# Designing a minibinder against 5' nucleotidase

The target is 5' nucleotidase, possibly a single domain of it: MTVYIDIDETLYNLSKLVIETANREFNTNYDYVQNTNWWWEDYITETGCGSREYFEELLQVQGVFLYGGPIENAIETVNKLYNEGFNIKFLSCPQWNKYCTYEKVTWLSHCFEWFNADKHLILTGDKSIFDRVGDVLIDDAIHNLTWTKGINIAFNQKWNEKYKGLRMNWNEIYNFLWRKYRCY

The starting minibinder: MKVEFISRDGDLYNFKVDGLSFGADKNAKGKIMVINLESEDDELVSEDFLKKADKEVKKAYKKEKAK

This is the structural model for those sequences.
Amino acid sequence: MTVYIDIDETLYNLSKLVIETANREFNTNYDYVQNTNWWWEDYITETGCGSREYFEELLQVQGVFLYGGPIENAIETVNKLYNEGFNIKFLSCPQWNKYCTYEKVTWLSHCFEWFNADKHLILTGDKSIFDRVGDVLIDDAIHNLTWTKGINIAFNQKWNEKYKGLRMNWNEIYNFLWRKYRCY
Amino acid sequence: MKVEFISRDGDLYNFKVDGLSFGADKNAKGKIMVINLESEDDELVSEDFLKKADKEVKKAYKKEKAK
């Protein structure tokens, strides 16, 4: 039985990196924590600031999936789960960016001493193929939270506030998993 | 407490304990992990029931695994 964990916006604070980069380039002061929008250009609306094209181009830049920081409590919690015997897999959608796969492997290797890409990483555009009784998906994106057999957990982000199922931060996820999955 | 083996789905062994659904498998360290398969946690009667059920499921899992 496996806990499947998304990377972007669940472990990796992509929004912080992208919004702070746009702030430096456009001399603005948007707070990434306040963004309720799925699209960054819908949050950064001042004339002369970023556009859809700007953010699409930014996502093609080498380092965009490497130089960001972790989401609060993400690394600590996943390390605890792993060390306590949970079977962990990172389940991420591949991006059309020639650096993305290497950068995600490199970033995960920096965060988790035990990380082995052969064992712990799955890259796919279709997360529904892993839907099984007893398995868990942790993901920020509502369009991925479609499992009918396993457990869907929306990682708390402002753009998923309307999700009707489970929505949790990392501390809540830890307590939920141990209540649900008892190891002897 | 009545424990019944129901089925096997890959490595997951399914049981009923007094009509409630439980699963068993091994975790990444090879220890037995007992899983509440009910849709909501409040369908379970108490923590004392859970502790007793988990012990019985662990025993039943070892028996089924040995076959």

Every structure and binding outcome here is computed from a model's assessment of the interface, and none is measured.

## 1. Met33Arg

With Met33Arg, the modelled interaction gets much weaker than the starting design's. The binder's Met33, on its fourth strand, rests against the target's Tyr181, and with arginine the model cannot place the binder reliably. A charged tip probably suits this aromatic surface less well than greasy methionine does.

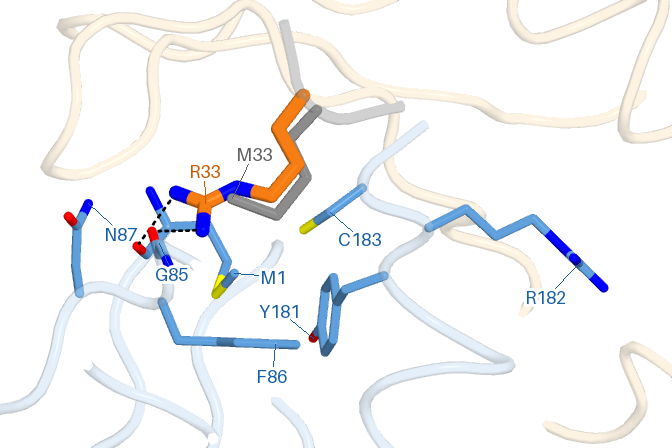
Met33Arg near the target's Tyr181 and Cys183, with the old side chain gray, the new one orange and target residues blue. These views use one predicted model apiece and draw its polar contacts as dashes; a bond that most other predictions lack is treated as absent in the text.

## 2. Ile35Thr + Asp41Glu

Ile35Thr + Asp41Glu is less likely to bind, by the model, and its position is uncertain. Ile35, also on the fourth strand, lies against the target's Met1 and Tyr181, while the binder's loop residue Asp41 has no regular partner. Smaller, polar threonine may give up hydrophobic packing, though neither substitution is tested alone.

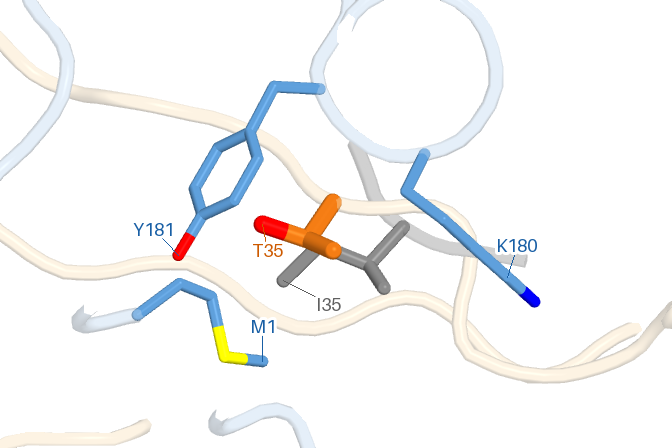
Ile35Thr beside the target's Met1, Lys180 and Tyr181.

## 3. Asp25Val + Asn27Leu

Asp25Val + Asn27Leu sharply weakens the modelled interaction. On the binder's third strand, Asp25 hydrogen-bonds to the backbone of the target's Met1, and Asn27 touches the target's Gly85. Neither hydrocarbon side chain can hydrogen-bond, which may be why no dependable complex emerges.

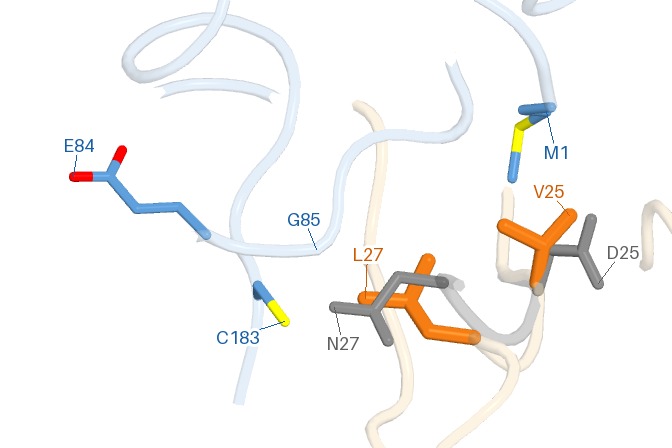
Asp25Val and Asn27Leu laid onto the earlier pose, near the target's Met1 and Gly85.

## 4. Lys31Tyr + Leu50Tyr

The model finds Lys31Tyr + Leu50Tyr far less likely to bind. The binder's Lys31 leans on the target's Cys183 and Tyr184, and Leu50, in the binder's helix, only grazes the target's Arg182. Either ring could cause crowding, but the new complex is too uncertain to tell.

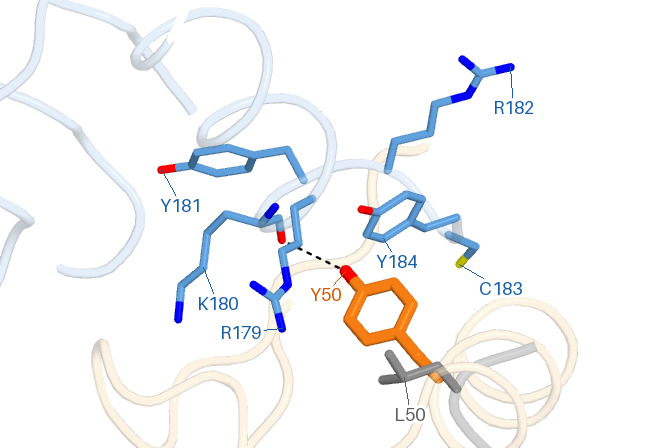
Leu50Tyr beside the target's Arg179 through Tyr184.

## 5. Val34Ile

Val34Ile leaves the modelled interaction essentially unchanged. Both residues pair their backbone with the target's Arg182 and touch its Tyr184. Both are also branched, hydrophobic and well suited to strands, and the extra carbon finds no new partner. The starting design remains the best design so far.

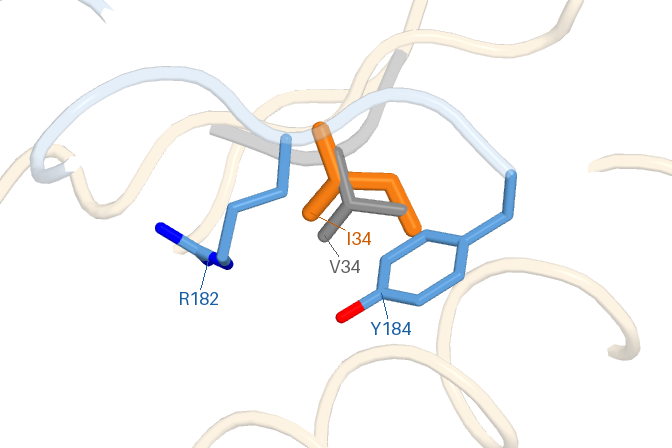
Val34Ile with the target's Arg182 and Tyr184.

## 6. Met33Leu + Asn36Glu

Met33Leu + Asn36Glu makes the modelled interaction much weaker, leaving no clear binding position. The binder's Met33 contacts the target's Tyr181, and Asn36 makes backbone hydrogen bonds with the target's Lys180. Branched leucine may fit less well than flexible methionine, but the glutamate could equally be responsible.

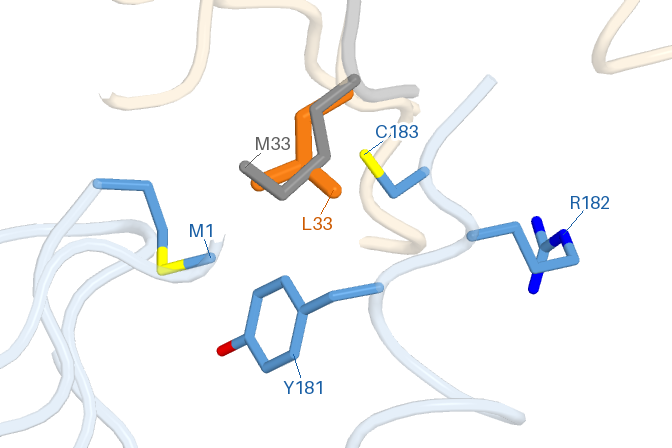
Met33Leu among the target's Met1, Tyr181, Arg182 and Cys183.

## 7. Asp54Ala

With Asp54Ala, the modelled interaction gets stronger. In the binder's helix, Asp54 forms a salt bridge with the target's Arg182 and a hydrogen bond with its Tyr184. Alanine gives up both but stays against the same residues.

The binder's Glu47 now bridges to Arg182, while its Met33 and Ile35 reach the target's Cys183 and Gly134, respectively. A small, helix-friendly residue may let the surfaces settle together while another acid balances the arginine's charge. This becomes the best design so far.

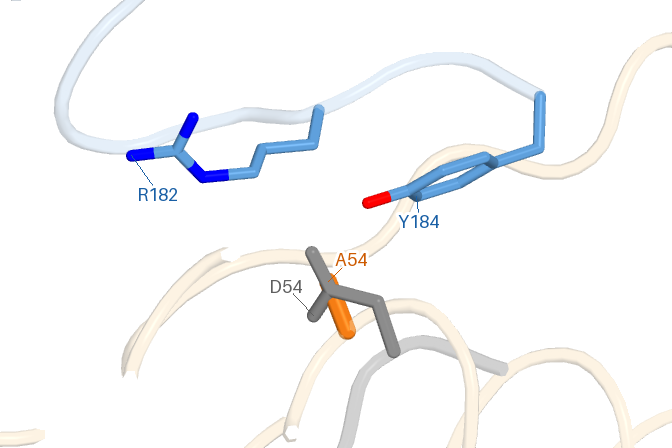
Asp54Ala facing the target's Arg182 and Tyr184.

## 8. Asp25Glu + Lys31Tyr

Added to the Ala54 design, Asp25Glu + Lys31Tyr is much less likely to bind, by the model. Asp25 touches the target's Met1 and Lys31 its Cys183. With both side chains enlarged, the model has no trustworthy arrangement, and the contacts do not reveal why.

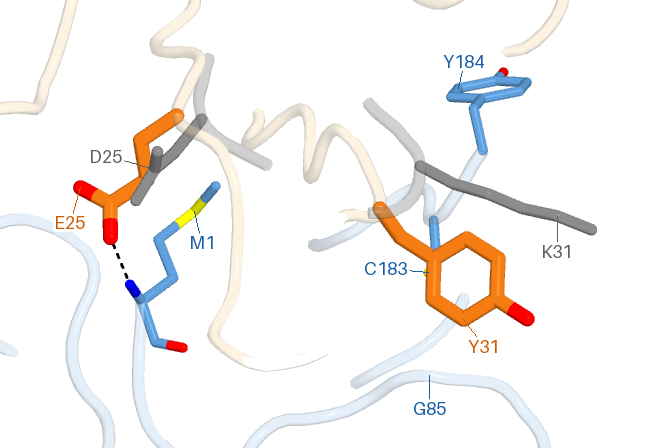
Asp25Glu and Lys31Tyr near the target's Met1, Gly85 and Cys183.

## 9. Lys29Tyr + Met33Arg + Glu38Leu

A large drop in the modelled interaction follows Lys29Tyr + Met33Arg + Glu38Leu, and the binder's placement becomes doubtful. In the binder's loops, Lys29 touches the target's Gly85 and Glu38 makes a backbone hydrogen bond to its Lys180. Met33 now nestles among the target's Met1, Phe86, Trp178 and Tyr181 through Cys183. That largely hydrophobic pocket makes arginine the leading suspect, especially after candidate 1.

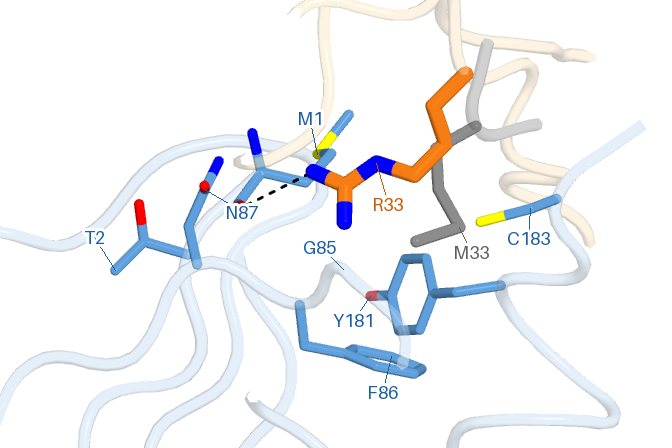
Met33Arg among the target's Met1, Phe86, Tyr181 and Cys183.

## 10. Ala28Ser + Lys31Glu + Glu40Asp

The modelled interaction gets weaker with Ala28Ser + Lys31Glu + Glu40Asp. In its loop, Ser28 keeps alanine's backbone bond to the target's Gly85 and adds another hydrogen bond there, but leaves the target's Asn87. Position 31 loses the target's Cys183, and the shortened acid at 40 loses its Leu166. These losses may outweigh the new bond.

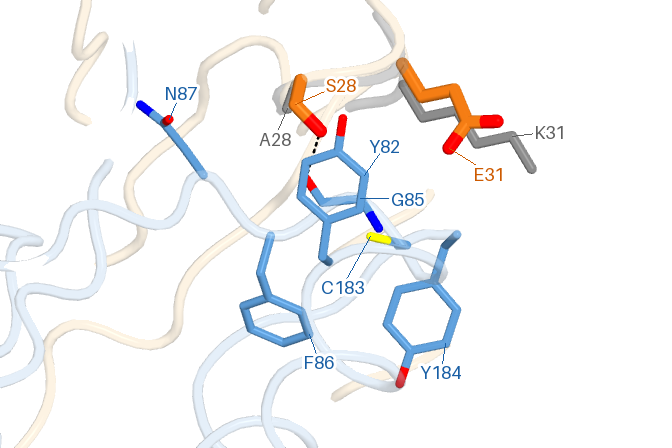
Ala28Ser and Lys31Glu near the target's Gly85, Asn87 and Cys183.

## 11. Lys31Ser + Ser39Glu + Asp42Glu

By the model, Lys31Ser + Ser39Glu + Asp42Glu is far less likely to bind. Serine at 31 drops lysine's contact with the target's Cys183 and merely brushes its Tyr184. In the binder's loop, position 39 loses a faint touch on the target's Lys180, and 42 stays unengaged. Position 31 may need more bulk, although the substitutions cannot be separated.

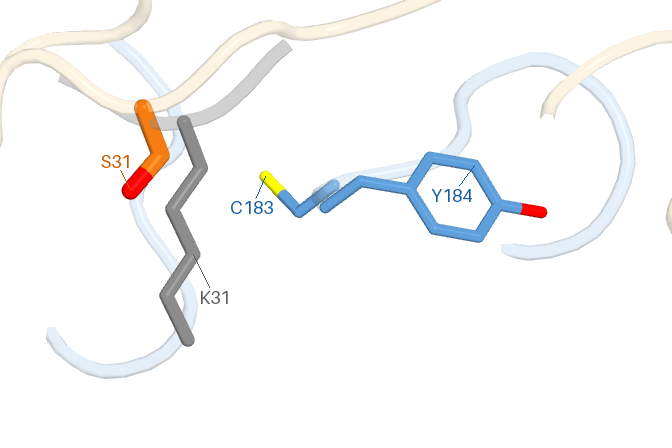
Lys31Ser beside the target's Cys183 and Tyr184.

## 12. Asp25Glu + Ala28Ser

Asp25Glu + Ala28Ser greatly weakens the modelled interaction. Glu25 stays against the target's Met1 and adds a hydrogen bond to its backbone. Ser28 trades the backbone pairing with the target's Gly85 for bonds to its Asn87, and the binder's Lys29 gains one to the target's Tyr82. These contacts do not readily explain the decline.

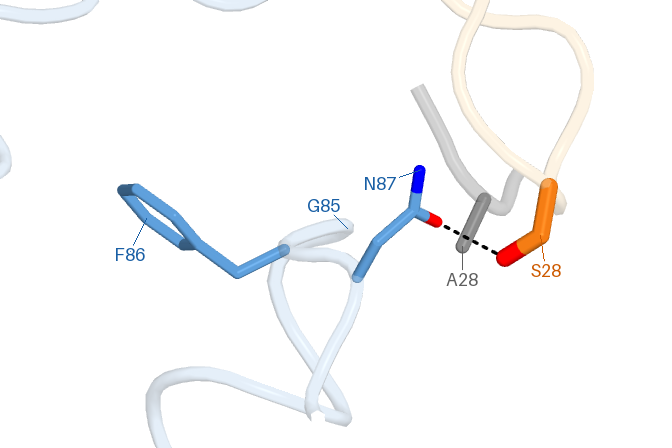
Ala28Ser alongside the target's Gly85, Phe86 and Asn87.

## 13. Ala28Ser + Lys31Tyr + Asn36Trp

With Ala28Ser + Lys31Tyr + Asn36Trp, the modelled interaction gets much stronger. Ser28 hydrogen-bonds to the target's Asn87 in place of alanine's pairing with Gly85. Tyr31 covers both the target's Gly85 and Cys183, where lysine reaches only the latter. Trp36 keeps the backbone bonds to the target's Lys180 and also lies against it, plausibly because a broad ring suits lysine's hydrocarbon stem.

Nearby, the binder's Lys29 shifts from the target's Gly85 to its Tyr82 and Phe86, while Leu12 and Asn27 each lose a packing contact. Ser28 and Tyr31 both appear in weaker candidates, so the gain could come from Trp36 or from the combination. All three carry forward in the best design so far.

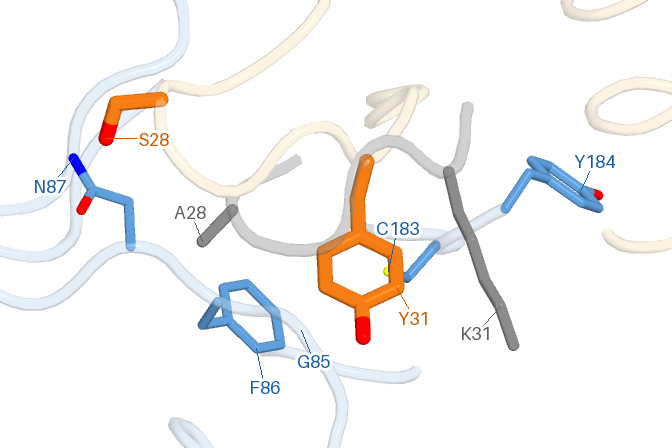
Ala28Ser and Lys31Tyr near the target's Gly85, Asn87 and Cys183.

## 14. Asp25Glu + Leu44Asp

Asp25Glu + Leu44Asp is more likely to bind, by the model. Glu25 keeps aspartate's contacts with the target's Met1 and, being one carbon longer, reaches a salt bridge with its Arg132. The binder's loop position 44 has no lasting partner before or after, while Glu40 moves from the target's Phe176 to its Arg179.

The bridge is a plausible contributor, but Glu25 also appears in weaker candidates 8 and 12, so any benefit seems to depend on context. Both substitutions join the best design so far.

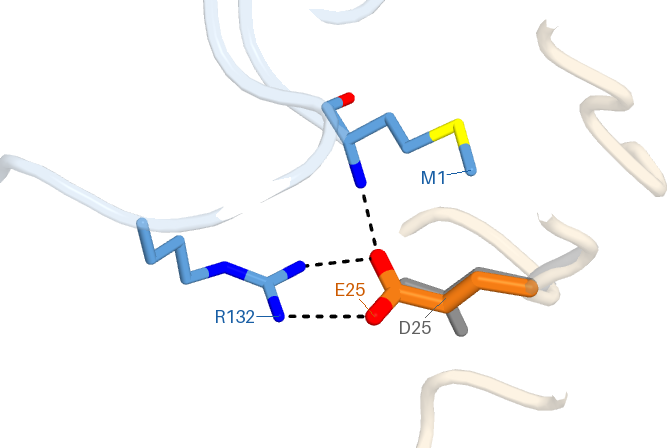
Asp25Glu with the target's Met1 and Arg132.

## 15. Met33Tyr + Glu40Gln

Met33Tyr + Glu40Gln leaves the modelled interaction far weaker, with no settled complex. A rigid ring may not fit where Met33 sits among the target's Met1, Phe86, Tyr181 and Cys183. Neutral glutamine also cannot keep Glu40's salt bridge to the target's Arg179. Either could matter.

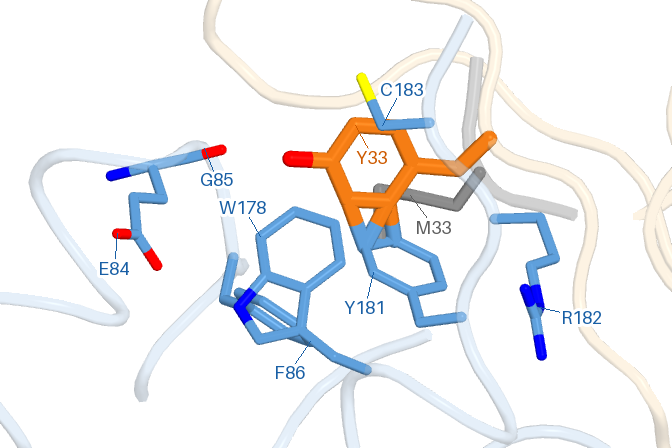
Met33Tyr near the target's Phe86, Trp178, Tyr181 and Cys183.

## 16. Gly23Asn

Gly23Asn makes binding much less likely, by the model. Gly23, on the binder's third strand, only just meets the target's Met1, yet asparagine leaves the binder without a convincing position. There may be little room for a side chain, or the binder's fold may rely on glycine.

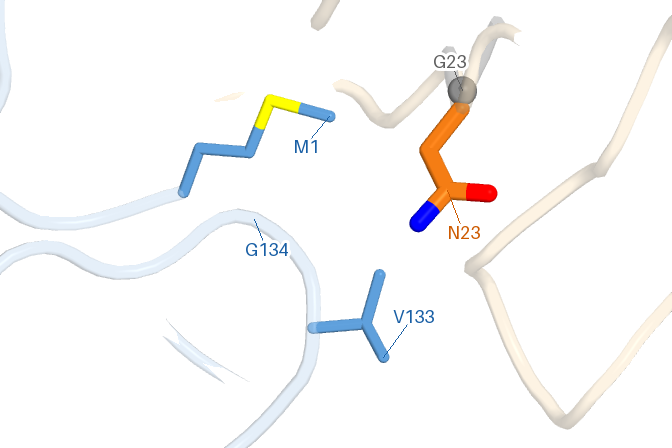
Gly23Asn laid onto the earlier pose, near the target's Met1, Val133 and Gly134.

## 17. Leu12Ile + Glu25Asp + Leu37Phe

The modelled interaction falls steeply with Leu12Ile + Glu25Asp + Leu37Phe. Ile12, on the second strand, and Phe37, in a loop, still touch the target's Val133. Asp25 keeps the hydrogen bond to the target's Met1 but loses the packing there and the Arg132 bridge.

The binder's Trp36 and Glu38 also lose contacts with the target's Lys180. These losses may outweigh a new salt bridge from Glu38 to Lys180 and a new contact between Tyr31 and the target's Tyr184.

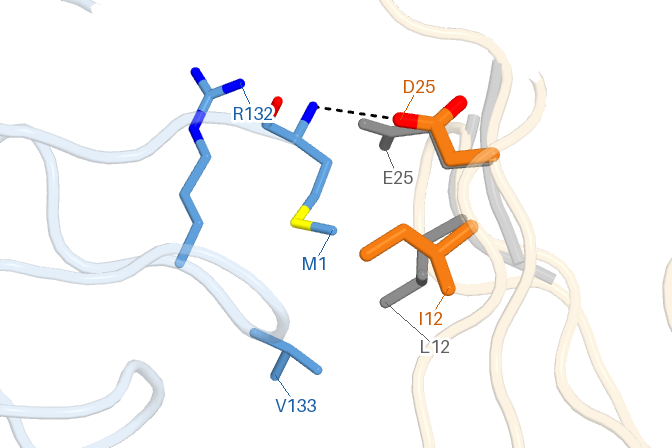
Leu12Ile and Glu25Asp near the target's Met1, Arg132 and Val133.

## What this target wants

Candidate 14 is the best overall, with a confidently modelled interface that is predicted to be much stronger than the starting one. It carries Asp25Glu + Ala28Ser + Lys31Tyr + Asn36Trp + Leu44Asp + Asp54Ala.

The final sequence: MKVEFISRDGDLYNFKVDGLSFGAEKNSKGYIMVIWLESEDDEDVSEDFLKKAAKEVKKAYKKEKAK

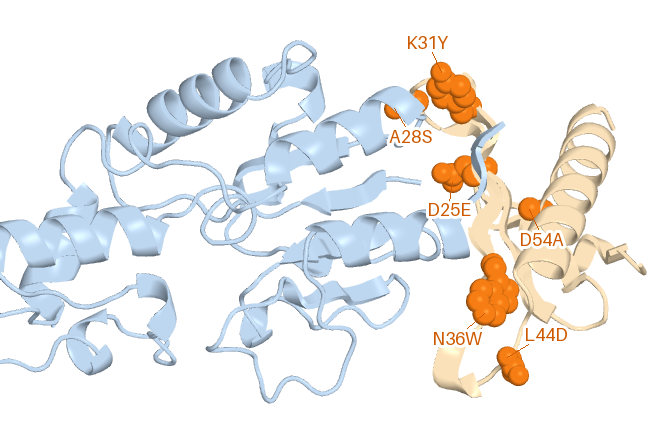
The final complex, with the target pale blue, the binder pale orange and side chains that differ from the start as orange spheres.

The predictions favor a binder strand whose positions 32, 34 and 36 pair backbones with the target's Tyr184, Arg182 and Lys180. Its side chains supply hydrophobic packing: methionine at 33, valine or isoleucine at 34, and isoleucine at 35. Leucines at 12 and 37 cover the target's Val133. Tyr31 and Trp36 are favored as a set with Ser28, which hydrogen-bonds to the target's Asn87.

Around this core, the preferred design puts glutamates at 25, 40 and 47 within reach of the target's Arg132, Arg179 and Arg182. At 54, small alanine is favored over aspartate despite making fewer polar bonds.

The model most clearly disfavors arginine at 33 and asparagine at 23. Combined substitutions also caution against other replacements of Met33, threonine at 35, serine or glutamate at 31, and hydrocarbon side chains at 25 and 27.